Fitting an antibody to a plant glutaredoxin

How do you grip a surface that is oily in one place, polar in the next and acidic a little further on? That is the problem posed by this largely helical site on a glutaredoxin from a flowering plant. Hydrophobic groups gain from being covered, while polar groups need a partner for the water they give up.

Every contact and outcome here reflects how a structure prediction model sees the interface, and none comes from a laboratory.

Here is the target: MAMNKAKELVSTNPVVVFSKTSCPFCVKVKQLLNQLGAKYTTVELDTEKDGGEIQSALHEWTGQRTVPNVFIGGNHIGGCDKTTGMHQEGKLVPLLADAGAVASASASA

And here is the starting antibody Fv: VH: QVQLVQSGAEVKKPGASVKVSCKGSGYTFKYFEIHWVRQAPGQRLEWIGEIIPFVGSTKYNQKFKGRVTLTVDISASTAYMELSSLRSEDTAVYYCARLVSYGSSHIWGQGTLVTVSS VL: DVVMTQSPLSLPVTPGEPASISCRSSQSLESDDDSTPLNWYLQKPGQSPQLLIYGASNRASGVPDRFSGSGSGTDFTLKISRVEAEDVGVYYCMQYDFDSVTFGQGTKVEIK

Structure prediction before any mutation:
Amino acid sequence: MAMNKAKELVSTNPVVVFSKTSCPFCVKVKQLLNQLGAKYTTVELDTEKDGGEIQSALHEWTGQRTVPNVFIGGNHIGGCDKTTGMHQEGKLVPLLADAGAVASASASA
Amino acid sequence: QVQLVQSGAEVKKPGASVKVSCKGSGYTFKYFEIHWVRQAPGQRLEWIGEIIPFVGSTKYNQKFKGRVTLTVDISASTAYMELSSLRSEDTAVYYCARLVSYGSSHIWGQGTLVTVSS
Amino acid sequence: DVVMTQSPLSLPVTPGEPASISCRSSQSLESDDDSTPLNWYLQKPGQSPQLLIYGASNRASGVPDRFSGSGSGTDFTLKISRVEAEDVGVYYCMQYDFDSVTFGQGTKVEIK
């Protein structure tokens, strides 16, 4: 079932980006996460067999029907502007670190 | 009070290097991008690059790639910009800034004059 | 590189009168919500730049109501409804949508 699949992905991965391969704002979010060296899981709804059902479940669950749809540490973050805005306010990096998705450059040993 | 305080003015000869420091206080230094911007006399503001202290990632304006290095010392809450192979065209005021932010959490350092002359 | 072009480059004004500054980007500045990656700064004589407008249309904290920003895509405008003597300086637009940050040439506003 799509709802259970979405919730399992979110609960078992530190960052999940529900995405479409054709979406420019999904690319922008991934570019930000790549710049941060973040570990994230991408679900490309336009190539998934049940992508439409997953997107409907995400809308029912979170109120958001659009992509990108970003989750960090099991929590719904939002789309591109929300994710980017959190970064600019100094809130994204600590959230990613708490989820185990990024590490301090000084912690590598 | 959120502040960015830069090191003092420098006079350098062509071919030398300069390293400008930028100390942040009043906020959690490691979580915010630090940008570097310069302004030559009578010229527009020119972006040099950025660094994200916690993860150490950098971006550079292609114009300066190969001559500029951005670093941080998180324990000292200090960012550094080093520019090498200096020429007279590098004479400018160099700023560090929390340049891009939603809301009013936006701070520029006081600027550091770097003069390159024979 | 995204090129930002301001006009006019010099703007002599009479206090109490409106002023308008245009900024055009060489590429469309995109947003998936209502936040366009374009800021306006004022650099008063002898000072560091200060933020006036972020996201094309949002006033920064402490910025007077006489300043407003508008525009989308490639065309952006900063308006001052009634210029005051303290508004003199150089105004810059700045884009940050791509993997770089670029400023306009600046518009020098001065009292005539």

Numbering runs sequentially along each chain. Antibody residues carry VH or VL, and bare residue names belong to the target. At the outset, VH covers the hydrophobic patch around L36, V93 and A97 and the stretch from H87 to G90, while VL meets F25, C80 and D81.

We begin with VH S57Q, replacing a serine in CDR-H2 that hydrogen-bonds to the backbone of Q35. Predicted binding is far down on the starting design. The model cannot place this mutant reliably, but perhaps a long side chain with a polar tip finds no partner here.

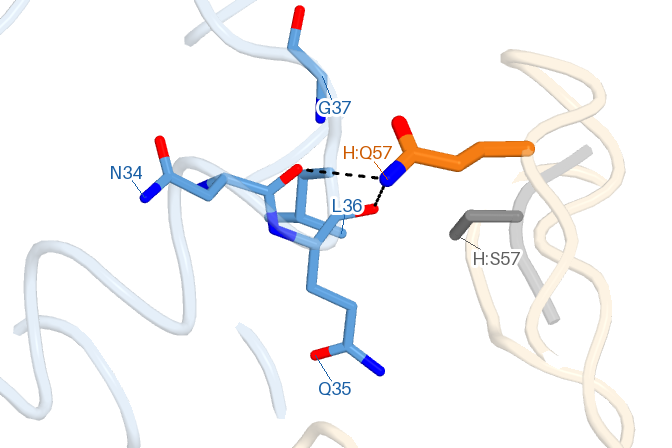
VH S57Q near Q35 and L36, with the old side chain gray, the new one orange and target residues blue. Throughout, dashed lines are the polar contacts of just the one model drawn; a bond that most other predictions lack is treated as absent in the text.

Next, VH Y102F comes with VL D97S. The CDR-H3 tyrosine lies against G85, Q88 and E89, and the CDR-L3 aspartate grazes K28. With both mutations, the antibody is predicted to hold about as firmly, and neither is kept. The phenylalanine still covers Q88 and E89, and the serine makes no lasting contact, suggesting that the lost hydroxyl and charge matter little.

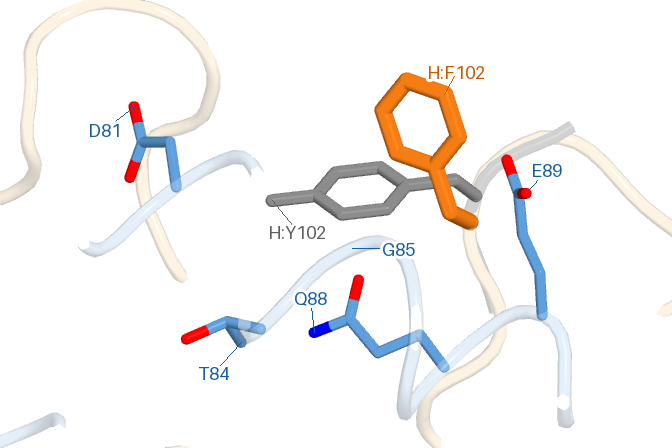
VH Y102F beside G85, Q88 and E89.

Now take VH Y31V with VH V55I. The tyrosine, in CDR-H1, covers G90, V93 and P94, and the valine, in CDR-H2, meets L36 and V102. This mutant is expected to lose much of its affinity. No dependable pose emerges, so lost aromatic surface, added bulk or both could be responsible.

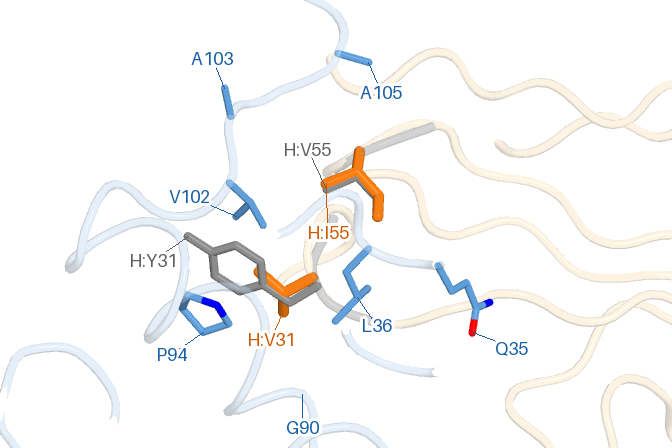
VH Y31V and VH V55I laid onto the earlier pose, near L36, G90, P94 and V102.

VH Y31M replaces the same ring, alongside VH G56I at a CDR-H2 glycine that brushes A105. The pair binds far more loosely in the prediction, with no settled arrangement. Methionine may be a poor substitute for a flat ring, or the loop may need glycine's backbone freedom.

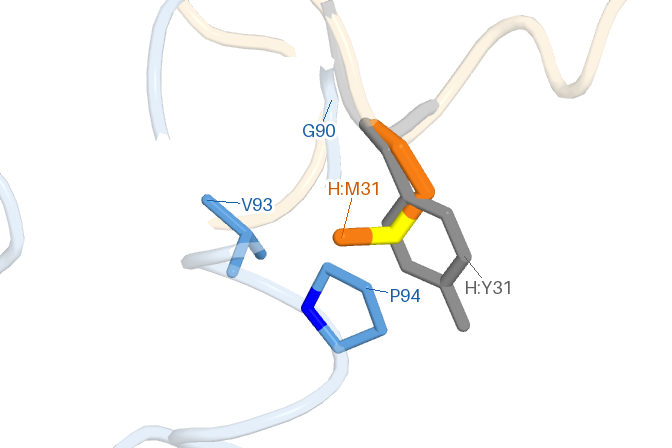
VH Y31M laid onto the earlier pose, near G90, V93 and P94.

Over in CDR-L1, consider VL D32V. The aspartate touches F25, C80 and D81 and hydrogen-bonds to the backbone of the latter two, although it sits near the like charge of D81. Given valine, the model expects greatly diminished binding. It offers no trustworthy pose, but losing those hydrogen bonds plausibly costs more than removing the repulsion saves.

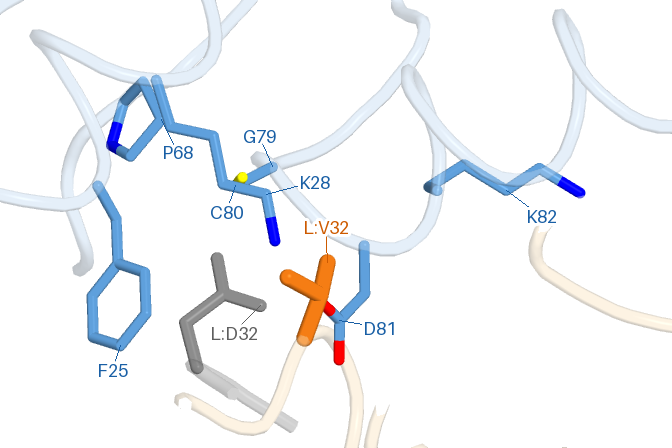
VL D32V laid onto the earlier pose, near F25, C80 and D81.

Then comes VH F54L with VH V55I. The CDR-H2 phenylalanine rests on V93, A97, A103 and S104, its backbone bonded to that of A105, while the valine meets L36 and V102. Swapped in, the pair severely impairs predicted binding. The placement is uncertain, but since both residues stay hydrophobic, shape seems to matter.

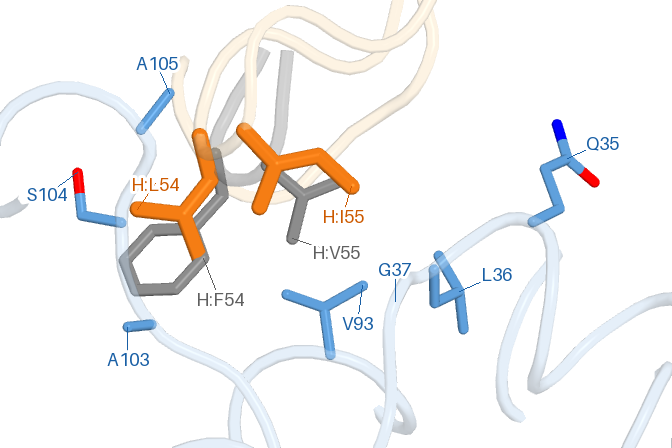
VH F54L and VH V55I laid onto the earlier pose, near L36, V93 and A103.

VL D32Y puts a ring where the aspartate meets F25, C80 and D81. Computed binding is sharply down, and no convincing complex forms. Tyrosine, like valine, probably cannot imitate a compact carboxylate accepting hydrogen bonds from backbone.

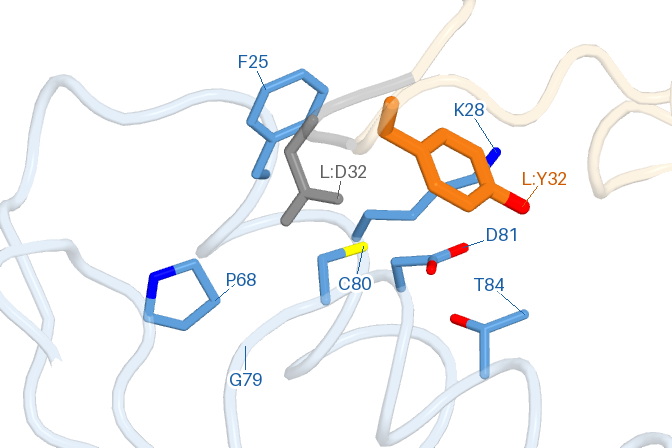
VL D32Y near F25, C80 and D81.

In the same loop, VL S35K replaces a serine that only just reaches D81. With lysine, the antibody is predicted to hold the target far more firmly, and this becomes the best design so far. The lysine lies against D81, and the backbones of VL D32 and VH S101 gain hydrogen bonds to D81 and Q88, respectively. A positive charge likely eases the meeting of an acidic loop and an acidic target residue, while leaving the useful aspartate in place.

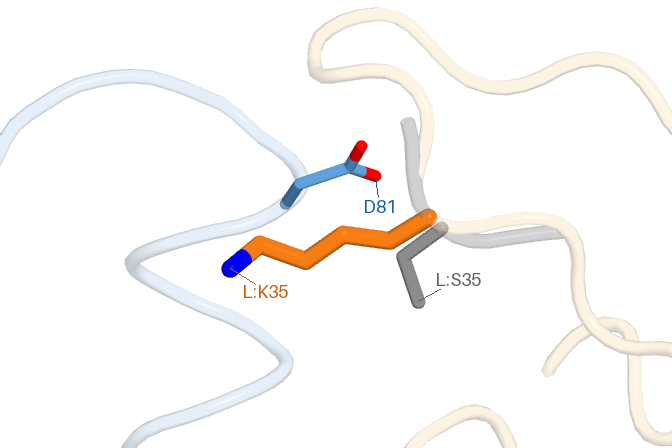
VL S35K beside D81.

Carrying that lysine forward, we come to VH V55L with VL D97S. The valine touches L36, and the aspartate skims K28. This mutant is predicted to lose a great deal of affinity, and its contacts cannot be trusted. Since VL D97S is tolerated in the earlier pairing, suspicion falls on the larger leucine.

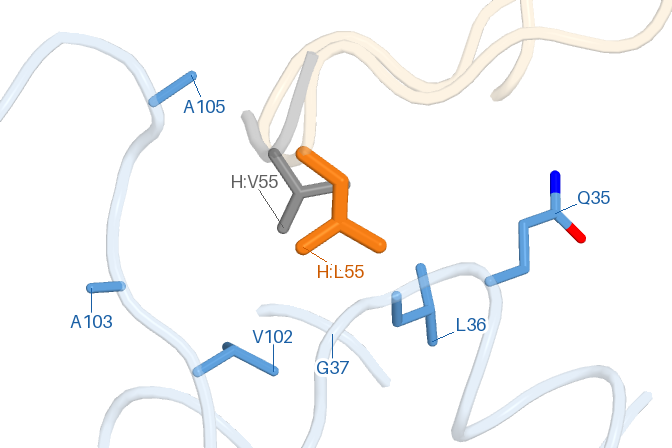
VH V55L laid onto the earlier pose, near L36 and V102.

What about VH F54L alone, replacing the ring that spans V93, A97, A103 and S104? Modelled binding is much looser than in the best design so far, with no clear pose. This time the loss belongs to a single mutation, and leucine presumably cannot cover the patch as a broad ring does.

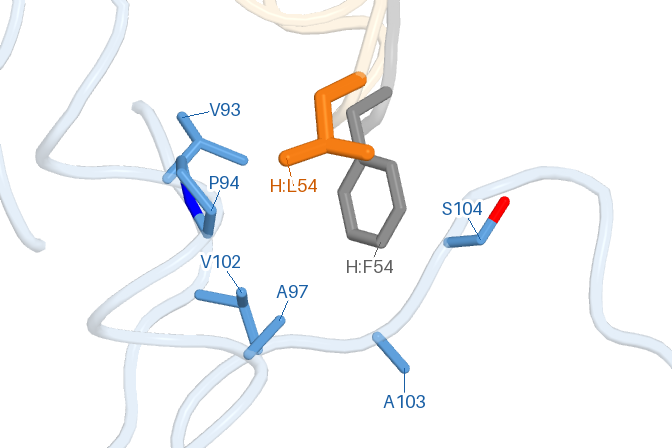
VH F54L laid onto the earlier pose, near V93, A97, A103 and S104.

Back in CDR-H1, VH F32T replaces a ring lying on E89 and G90. Given threonine, the model expects diminished binding. The new residue only brushes H87, Q88 and G90, VH I52 loses touch with H87, and VH S101 loses its hydrogen bonds to Q88. Although VL F98 picks up Q31, the ring seems to have supported more than its own contacts.

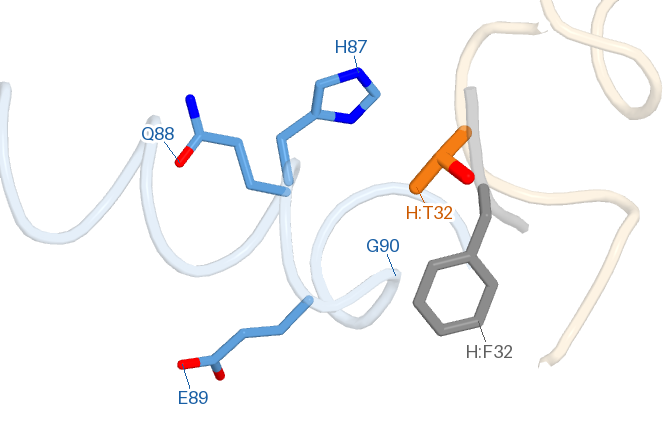
VH F32T beside H87, Q88, E89 and G90.

VH S57I revisits the serine that touches Q35 and bonds to its backbone. Swapped in, it leaves predicted binding essentially unaltered and is not kept. Isoleucine settles against Q35 and L36, with gains and losses elsewhere. Hydrophobic contact may repay the lost hydrogen bond in a way that glutamine cannot.

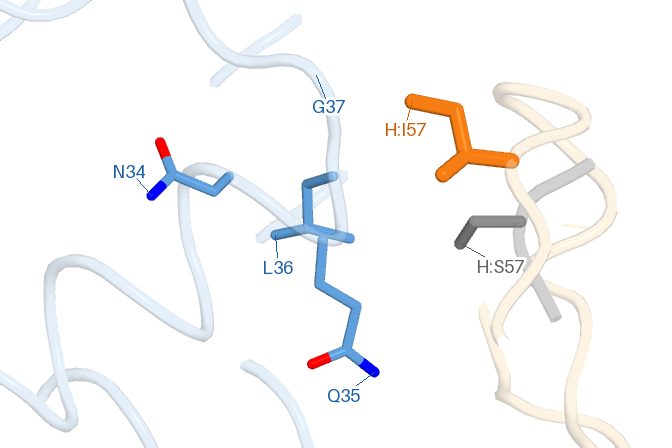
VH S57I beside Q35 and L36.

Now VH V55L is paired with VL F98Y. The valine sits on L36, and the CDR-L3 phenylalanine on T84 and Q88. Predicted binding is far down, and the model cannot settle on a complex. The leucine is again a suspect, though the added hydroxyl cannot be cleared.

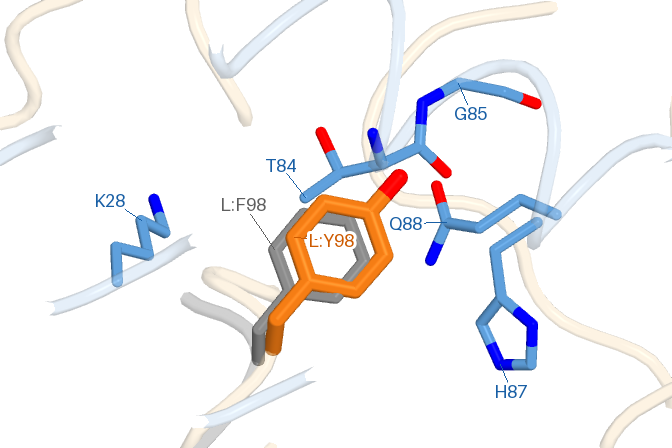
VL F98Y laid onto the earlier pose, near K28, T84 and Q88.

Take VH Y31P with VH E50Q, changing the tyrosine over G90, V93 and P94 and a CDR-H2 glutamate that now only grazes Q35. With these, the antibody is expected to hold less firmly. Proline keeps only G90, the glutamine stays marginal, and other contacts shift. Uncovering V93 and P94 is the likelier cause, though the mutations are not separated.

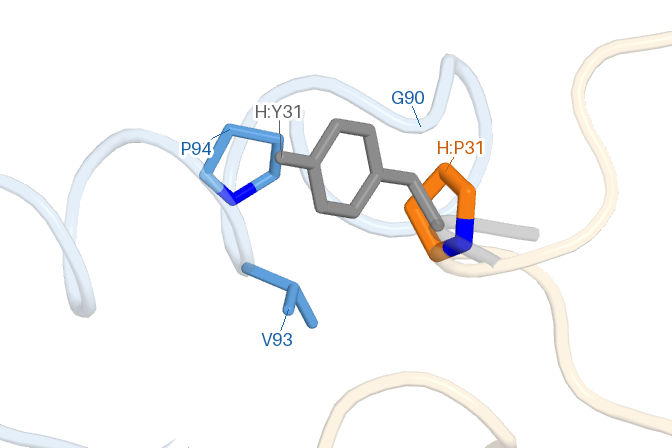
VH Y31P near G90, V93 and P94.

VH F32L puts an aliphatic side chain in place of the ring on E89 and G90. This mutant is predicted to suffer a large loss of affinity. A flat face may suit that stretch best, but with no reliable pose, the contacts cannot explain why leucine fares worse than threonine.

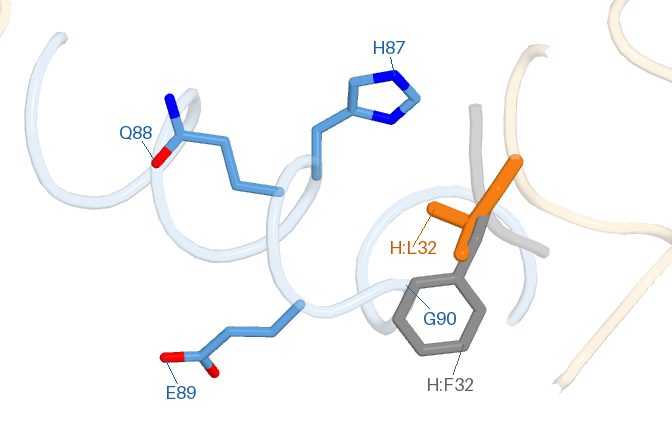
VH F32L near H87, Q88, E89 and G90.

VH E33R and VL F98D both alter charge. The CDR-H1 glutamate touches and hydrogen-bonds to H87, and the phenylalanine meets T84 and Q88. The mutant binds far more loosely in the model, with no well-defined placement. Arginine may be too bulky, or burying aspartate in place of a ring too costly.

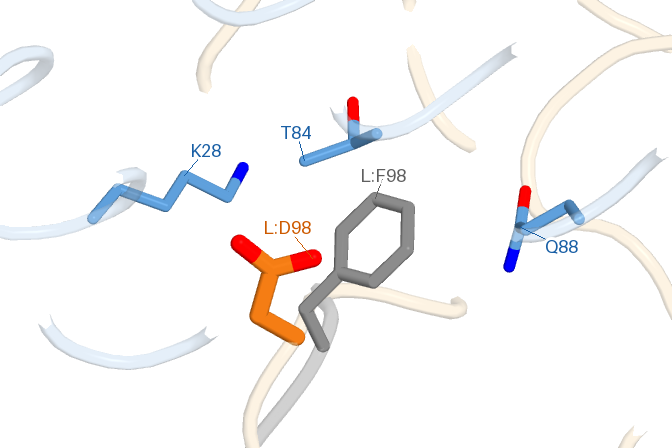
VL F98D laid onto the earlier pose, near K28, T84 and Q88.

Now consider VH F32Y with VH E33P, changing the ring on E89 and G90 and the glutamate bonded to H87. Given both, the model expects improved binding, and they are kept. Tyrosine preserves the ring's contacts and adds a hydrogen bond to the backbone of E89. Proline rests against H87 and Q88, while VH K59 lets go of Q35. The new bond may help, as may a stiffer loop, but neither mutation can claim the credit alone.

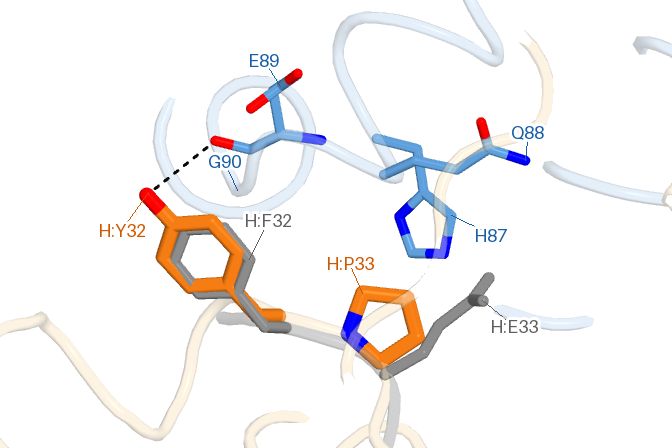
VH F32Y and VH E33P beside H87, Q88, E89 and G90.

The best design overall therefore carries VL S35K, VH F32Y and VH E33P. Its interface is modelled with confidence, and it is predicted to bind far better than the start.

Here is its sequence: VH: QVQLVQSGAEVKKPGASVKVSCKGSGYTFKYYPIHWVRQAPGQRLEWIGEIIPFVGSTKYNQKFKGRVTLTVDISASTAYMELSSLRSEDTAVYYCARLVSYGSSHIWGQGTLVTVSS VL: DVVMTQSPLSLPVTPGEPASISCRSSQSLESDDDKTPLNWYLQKPGQSPQLLIYGASNRASGVPDRFSGSGSGTDFTLKISRVEAEDVGVYYCMQYDFDSVTFGQGTKVEIK

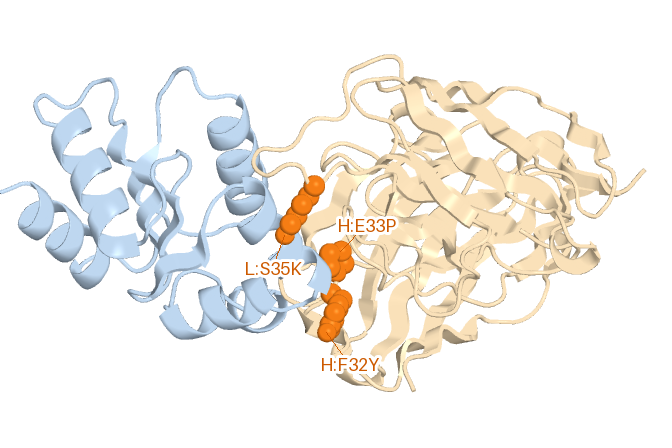
The whole final complex, with the target pale blue, the antibody pale orange and the mutated side chains as orange spheres.

So what does this target want? The predictions favor aromatic rings at VH 54 over V93 and A97, at VH 32 along E89 and G90, and probably at VH 31 over P94. They favor tyrosine at VH 32 together with proline at VH 33. Around D81, they favor aspartate at VL 32 to bond with the backbone, and lysine at VL 35 to balance the charge.

They argue against trading those rings for aliphatic side chains, replacing VL D32 with a hydrophobic residue, or putting glutamine at VH 57, where serine or isoleucine serves. Valine at VH 55 and phenylalanine at VL 98 also look safest left alone, though that evidence comes only from paired mutations.